The starting design is a helical minibinder of 70 residues that has no well-defined position on its target, an Hpt domain-containing protein from Balneolaceae. All structures and binding outcomes here are computed predictions, not measurements.

Target sequence: MLKLDLSYLEDITGGDAEVIQEMLILFIEDIPQQISEIKEAIQGNNLEEMASHAHKLKPTLQYVGLSEAYEIVKNLEQIGKSGEGKENVKELFQKLERNSEEFMPVLKSHASSLD

Starting binder: QEKKVSEEDKEKFKRIFEKYAKTHGRFSPIAYRIYLKVAGSGSLERFKAFLKFFLDFSDDPEVLELFESF

A model of the two together, with the target as the first chain:
């Protein structure tokens, strides 16, 4: 069900497992920070800030093939930019949190397996 | 034949990267190691892919200009 796609990272690194592992470690650190920033922006009713942090998280999710999480943050970004669909923000963020509880162990396990 | 990245292009990016590294701490060591791999390969295709990766995380207009020059 939840599956990583590292083909782009493999292409740009030449398949260097050590460099891929370092990138995954960076992403593992960054993802919770950006999710926390999105949460704080929502709590403060700052849709512009929510869109900004969602925007920053998009390439990270795309580069590891987390397509469900990518679509969620893309929707949050679009809501923050347009102002349309504000009523869906809380549900979308809760989905993001649940999705991250599934994908973070997968990322960590994969990074550990590259040793 | 596949085009190679010129030494001038490599130097342009190296100078941009060195300025960027002073202001974007945790991303910089990884980006630099990817750059070394790509520059060592000489592949224009890989170099452009790296520039795209860098733009996704940095949004640097000098890198954008370099990317578009190819």
């Amino acid at each position: 069900m939840l599956k990583l796609d590292l083909s782009y990272l493999e292409d740009i690194t030449g398949g260097d497992a050590e460099v891929i592992q370092e990138m995954l470690i960076l992403f593992i650190e960054d993802i919770p920070q950006q999710i926390s920033e999105i949460k704080e922006a929502i709590q403060g009713n700052n849709l512009e800030e929510m869109a900004s942090h969602a925007h920053k998280l998009k390439p990270t999710l795309q580069y590891v093939g987390l397509s469900e999480a990518y679509e969620i943050v893309k929707n949050l970004e679009q809501i923050g930019k347009s102002g349309e669909g504000k009523e869906n923000v809380k549900e979308l963020f809760q989905k993001l949190e649940r999705n991250s509880e599934e994908f973070m162990p997968v990322l960590k396990s994969h990074a550990s397996s590259l040793d | 034949q596949e085009k190679k990245v010129s030494e001038e292009d490599k130097e342009k990016f190296k100078r941009i990267f060195e300025k960027y590294a002073k202001t974007h701490g945790r991303f910089s060591p990884i980006a630099y190691r990817i750059y070394l791999k790509v520059a060592g390969s000489g592949s224009l295709e890989r170099f452009k892919a790296f520039l795209k990766f860098f733009l996704d995380f940095s949004d640097d207009p000098e890198v954008l200009e370099l990317f578009e020059s190819f």

Target residues are always labelled as such; all others belong to the binder.

## Trial 1: D56G and F57L

Two neighbours in helix 3 change: D56 loses its side chain and F57 its aromatic ring. With the starting pose unsettled, neither has reliable contacts. The variant ranks worse and is dropped. Its placement is also uncertain, so contacts offer no explanation.

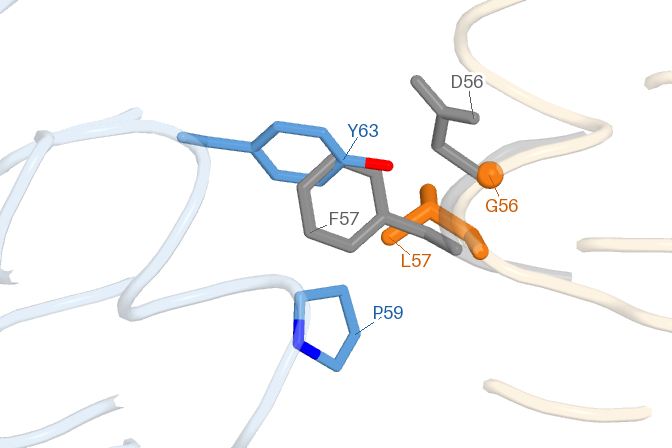
F57L and D56G near target P59 and Y63, with the old binder laid onto the new pose; old side chains are gray, new ones orange and target residues blue. Here and below, any dashes link polar atoms that lie close in one sampled model; the text counts only contacts that most of the models share.

## Trial 2: K37E and F53E

Glutamate replaces a lysine in helix 2 and a phenylalanine in helix 3, neither with a known partner. Computed binding goes down, and no clear pose emerges. Added negative charge may suit this acidic target poorly.

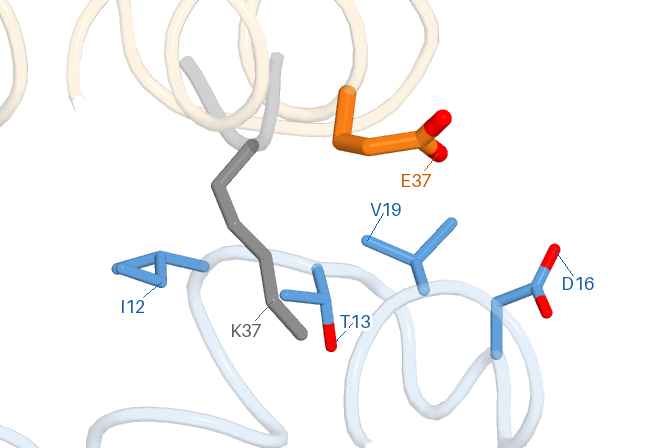
K37E near target I12, T13, D16 and V19, with the old binder laid onto the new pose.

## Trial 3: D56L and F57Q

In helix 3, still without defined contacts, an acid becomes hydrophobic and its aromatic neighbour becomes polar. The result is inferior to the start by the score. It gives no dependable interface from which to read a cause.

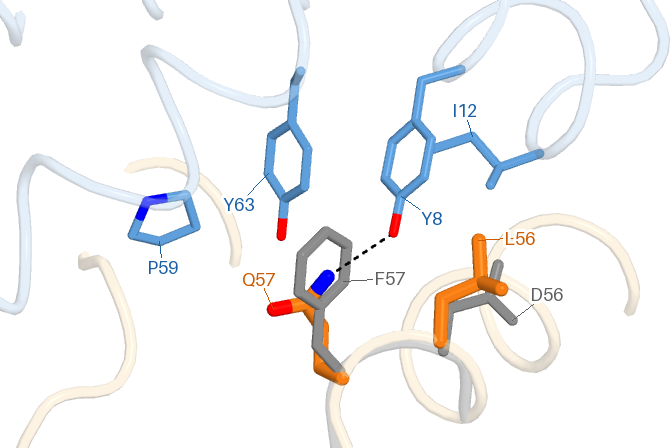
F57Q and D56L near target Y8, I12, P59 and Y63, with the old binder overlaid on the new pose.

## Trial 4: I34R and R46F

Helix 2 gains an arginine while helix 3 trades one for phenylalanine, at positions with no established partners. The pair is expected to hurt. Docking stays ambiguous, and so does the reason.

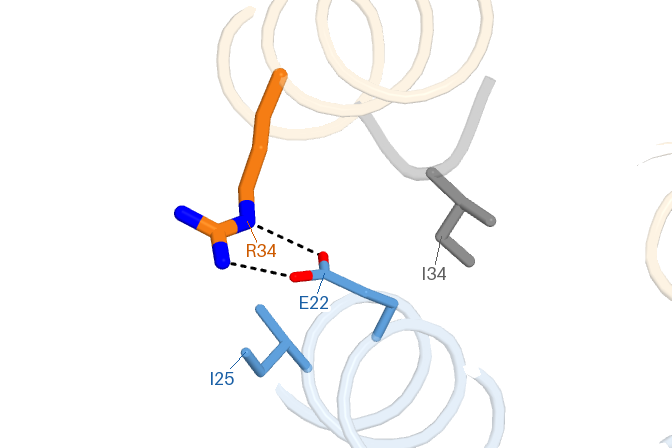
I34R near target E22 and I25, with the old binder laid onto the new pose.

## Trial 5: R33Y and D56L

Two charged residues without assignable contacts, R33 in helix 2 and D56 in helix 3, become neutral. This design ranks worse than the start. It finds no definite seat, and the two effects cannot be separated.

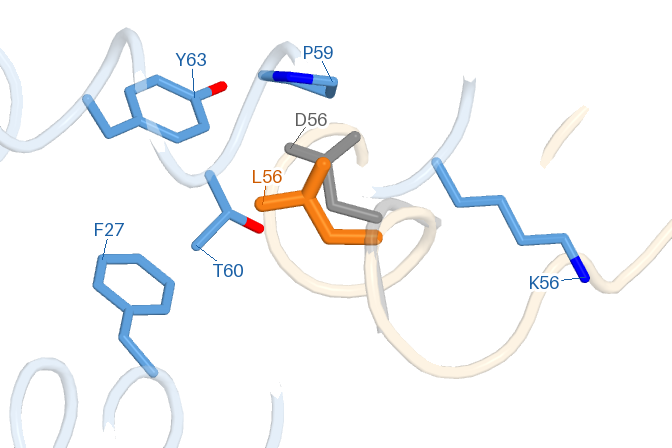
D56L near target P59, T60 and Y63, with the old binder overlaid on the new pose.

## Trial 6: K37N and F53V

K37 and F53, their partners still undefined, shrink to asparagine and valine. Computed binding goes down, with no trustworthy pose to show why. The start remains the best design so far.

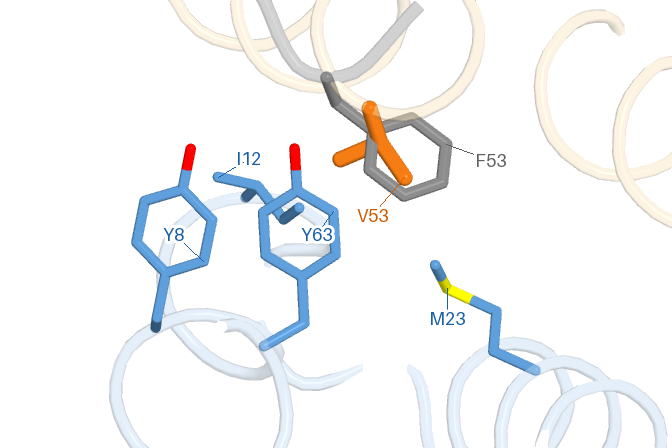
F53V among target Y8, I12, M23 and Y63.

## Trial 7: K14L and A49K

Helix 1 loses a lysine and helix 3 gains one; neither original residue has a reliable contact. The variant ranks better, and both mutations are carried forward.

K49 lies against target Y8, makes a backbone hydrogen bond with it and forms a salt bridge with target D11. L14 has no lasting contact. Lysine plausibly fits because its long hydrocarbon stem can rest on a ring while its charged tip reaches an acid, though an indirect contribution from L14 is possible.

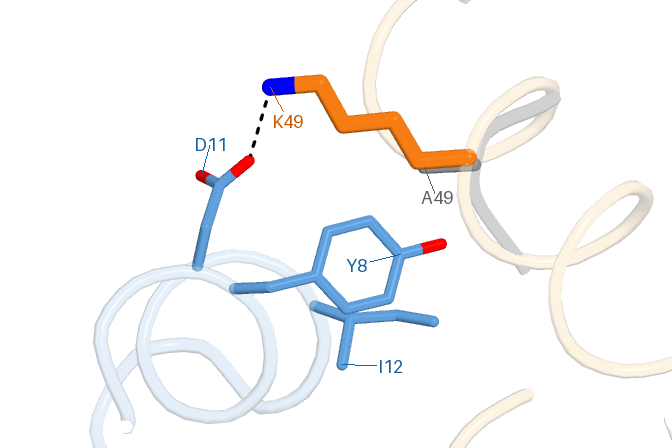
A49K beside target Y8, D11 and I12.

## Trial 8: R33Y and D56F

In the best design so far, R33 forms a salt bridge with target E22, and D56 touches and hydrogen-bonds to target Y63. Both become aromatic. Computed binding goes down sharply, and the pose becomes uncertain. Lost polar pairing is a likely cause, since tyrosine has no positive charge and phenylalanine cannot replace the hydrogen bond.

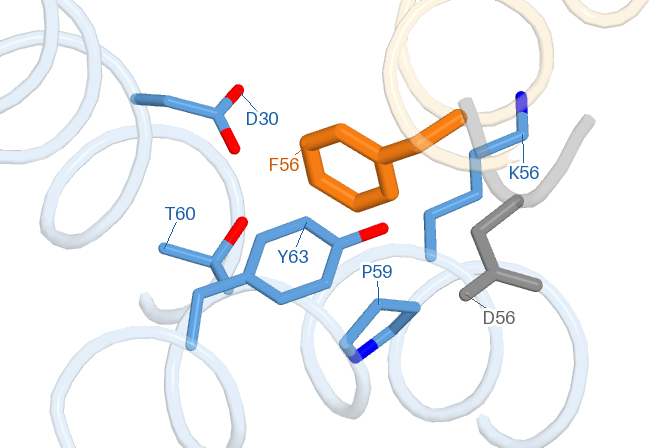
D56F near target P59, T60 and Y63.

## Trial 9: R26V, K37I, R46H and D56E

Three of these positions make salt bridges: loop residue R26 with target E29 and D30, K37 with target D16, and R46 with target D11. The fourth, D56, bonds to target Y63. The variant ranks far worse and loses its defined placement. Removing several positive charges opposite acids probably matters, although the longer acid at 56 may also fit badly.

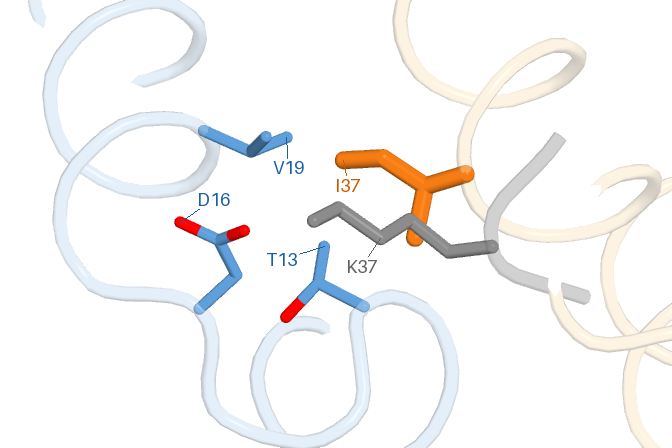
K37I near target T13, D16 and V19.

## Trial 10: R33K and V63A

R33, paired with target E22, becomes lysine, and V63 in helix 4, which has no consistent target contact, becomes alanine. Computed binding goes up by a large margin, and both mutations are kept.

K33 retains the salt bridge, and A63 stays out of the interface. Elsewhere, V38 now meets target I12, F53 reaches target L9, and D59 touches target H55. The binder may be settling more closely, but which mutation allows this is unclear.

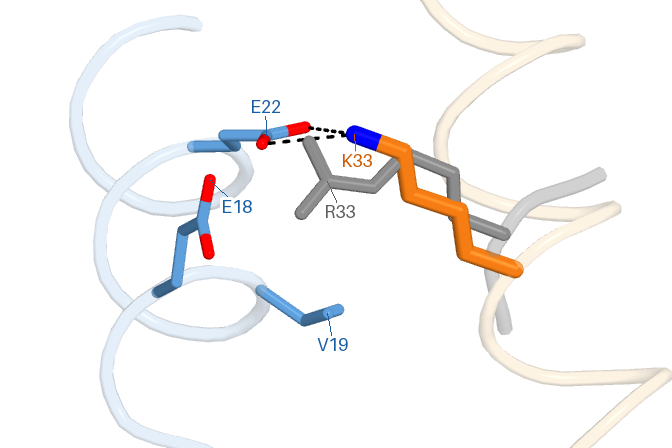
R33K beside target E18, V19 and E22.

## Trial 11: E2D and K37L

E2, in a loop with no regular target partner, is shortened. Leucine replaces K37, which rests on target T13 and D16 and pairs with the latter's charge. The design is far inferior by the score.

D2 remains unengaged, L37 keeps only target T13, and V38 loses target I12. This suggests that hydrophobic contact at 37 cannot substitute for the salt bridge.

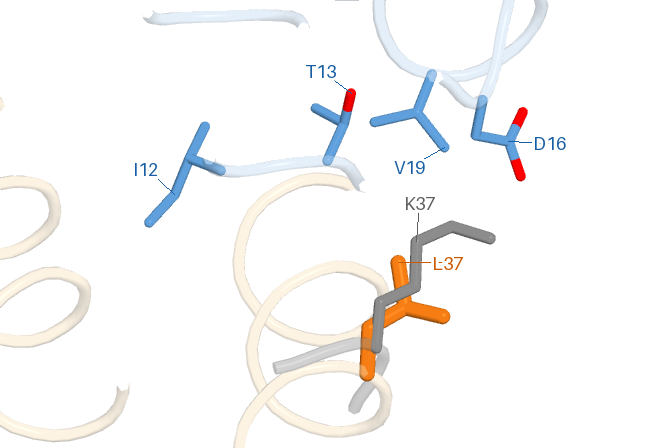
K37L near target I12, T13, D16 and V19.

## Trial 12: I34F and F53I

These mutations swap two hydrophobic side chains. I34 in helix 2 sits against target I12, T13 and V19, and F53 against target L9, I12, M23 and Y63. The swap is expected to hurt greatly, and no clear pose survives. Composition is unchanged, so shape is the likely issue: a ring may crowd position 34, or isoleucine's branch near the backbone may fit 53 poorly.

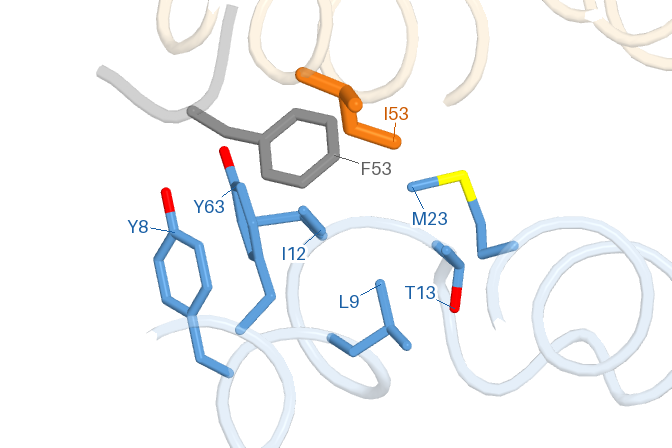
F53I among target L9, I12, M23 and Y63.

## Trial 13: G25S and F53L

Loop residue G25, without a stable target contact, becomes serine, while leucine replaces F53 against target L9, I12, M23 and Y63. This variant ranks better and becomes the best design so far.

L53 keeps target I12 and Y63, and S25 makes no persistent contact. K33 now also lies against target E22, and K49 against target I12. A smaller hydrophobic residue may let its neighbours approach, or serine may restrain the loop.

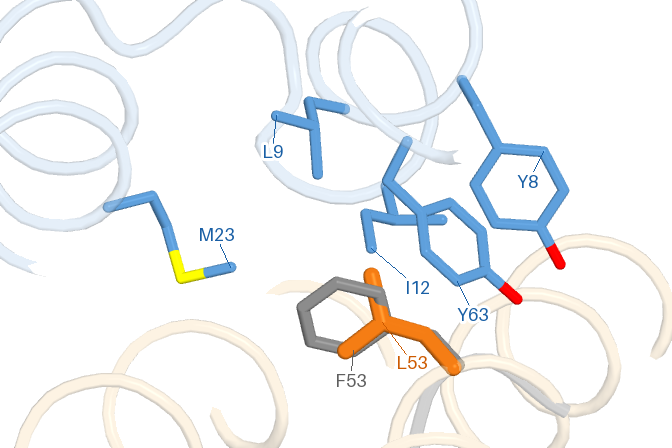
F53L among target Y8, L9, I12, M23 and Y63.

## Trial 14: K33W and K49L

Two lysines become hydrophobic. K33 touches target V19 and pairs with target E22; K49 touches target Y8 and I12 and pairs with target D11. Computed binding goes down steeply, leaving the placement unresolved. Neither replacement can form a salt bridge, which probably contributes, as may tryptophan's bulk.

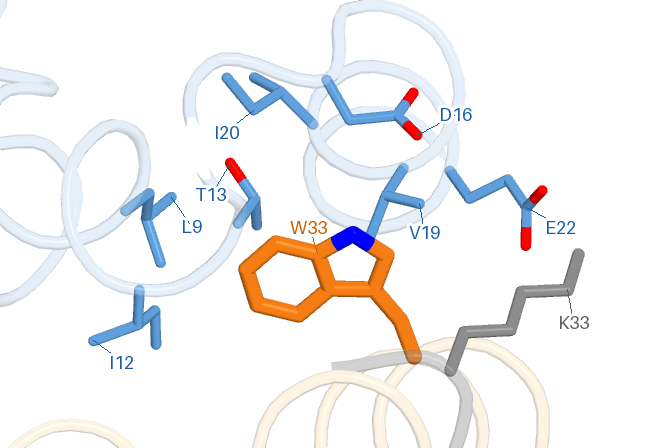
K33W near target D16, V19 and E22, with the variant laid onto the earlier design's pose.

## Trial 15: L53K and D56F

Lysine replaces L53, which contacts target I12 and Y63, and phenylalanine replaces D56, the hydrogen-bond partner of that tyrosine. The result ranks far worse and has no reliable pose. Placing a charge on a hydrophobic patch and removing a hydrogen bond could each be costly.

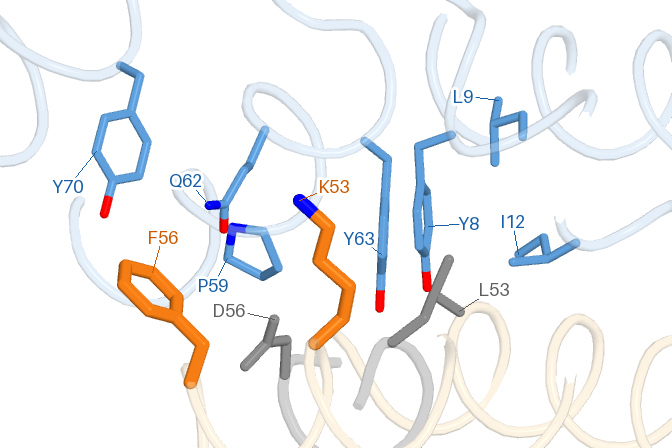
L53K and D56F near target Y8, I12, P59 and Y63.

## Trial 16: R26Y and L53K

R26 leans on target L26 and forms salt bridges with target E29 and D30. It becomes tyrosine, while L53, against target I12 and Y63, again becomes lysine. By the score this is far inferior, and docking becomes indefinite. A second loss with L53K casts suspicion on charge there, but both trials also remove polar contacts elsewhere.

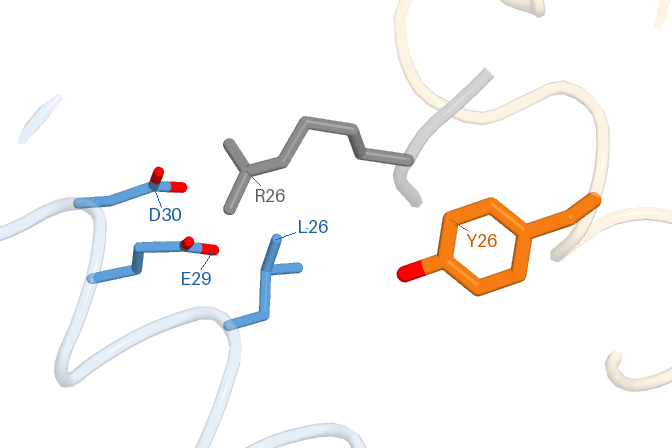
R26Y near target L26, E29 and D30, with the variant laid onto the earlier design's pose.

## Trial 17: E11Q, R26K, G40K and E45R

Of these positions, only R26 consistently touches the target, at target L26, E29 and D30. E11, G40 and E45 lie in helices 1, 2 and 3. Computed binding goes up, and all four mutations are carried forward.

R45 adds a salt bridge with target D11, while K26 keeps target L26 and E29 but loses target D30. Q11 and K40 have no lasting partners. L53 gains target Y8, and K49 loses target I12. The new bridge and a more positive net charge may both help, though no mutation is isolated.

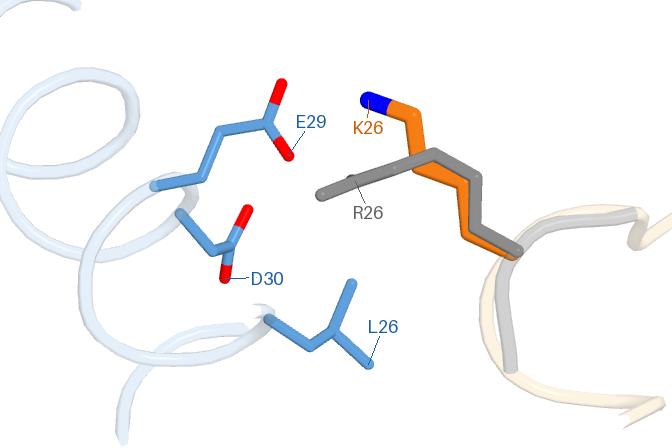
R26K beside target L26, E29 and D30.

## Trial 18: F27R, I34E, F50L and D59L

In helix 2, F27 covers target M23 and L26, and I34 meets target I12, T13 and V19. F50 in helix 3 only grazes target I12, while loop residue D59 hydrogen-bonds to target H55. Changing all four is expected to hurt severely, and the pose is no longer defined. Putting charges at 27 and 34 probably disrupts hydrophobic packing, and leucine's side chain cannot replace the hydrogen bond.

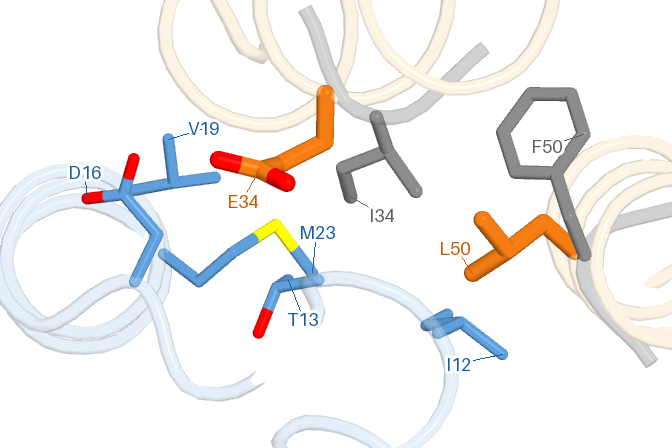
I34E and F50L near target I12, T13, V19 and M23, with the variant laid onto the earlier design's pose.

## Trial 19: K37N and F57N

Asparagine replaces both K37, which touches target T13 and pairs with target D16, and F57, which nestles among target F27, P59, T60 and Y63. The variant ranks far worse.

N37 touches only target V19, and N57 only target P59. I34 gains target M23, but packing is lost between F27 and target L26, K33 and target E22, and L53 and target Y8. Short, neutral side chains seem unable to replace the salt bridge and the ring's broad contact.

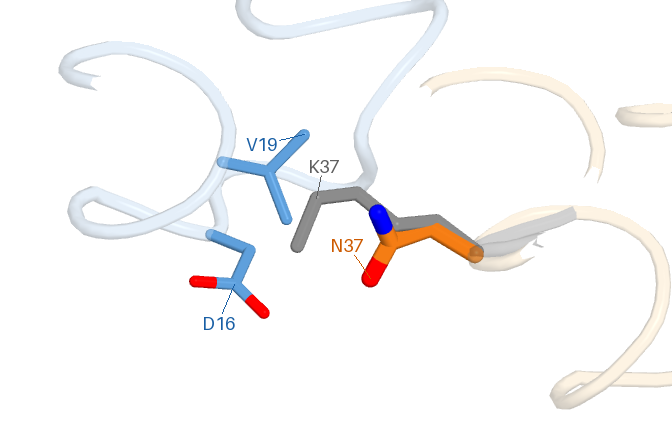
K37N near target D16 and V19, with the old binder laid onto the new pose.

## The final design and what the target wants

The best design overall comes from trial 17 and ranks far better than the start, with a confidently predicted interface. It carries E11Q, K14L, G25S, R26K, R33K, G40K, E45R, A49K, F53L and V63A.

Final binder: QEKKVSEEDKQKFLRIFEKYAKTHSKFSPIAYKIYLKVAKSGSLRRFKKFLKLFLDFSDDPEALELFESF

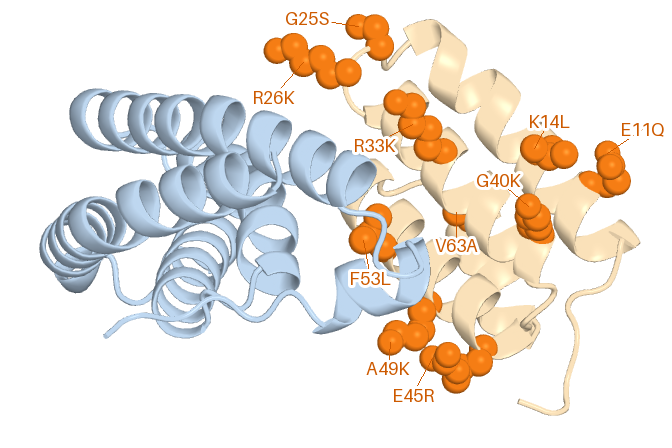
The final complex, with the target pale blue, the binder pale orange and side chains that differ from the start as orange spheres.

The predictions favor a hydrophobic centre on helices 2 and 3. F27 and I30 cover target M23 and L26, I34 and V38 meet target I12, L53 lies against target Y8 and Y63, and F57 sits among target F27, P59, T60 and Y63. Shape appears to matter, with isoleucine at 34, leucine at 53 and an aromatic ring at 57 in the best combination tried.

Around this centre, they favor long, positive side chains facing acids: K26 with target E29, K33 with target E22, K37 with target D16, and R45 and K49 with target D11, whose backbone also bonds to R46. Aspartates at 56 and 59 supply hydrogen bonds to target Y63 and H55.

Because mutations always came in groups, single-position preferences remain inferences. The predictions argue against charged or small polar residues in the hydrophobic centre, against neutralizing the lysines that face acids, and against replacing D56.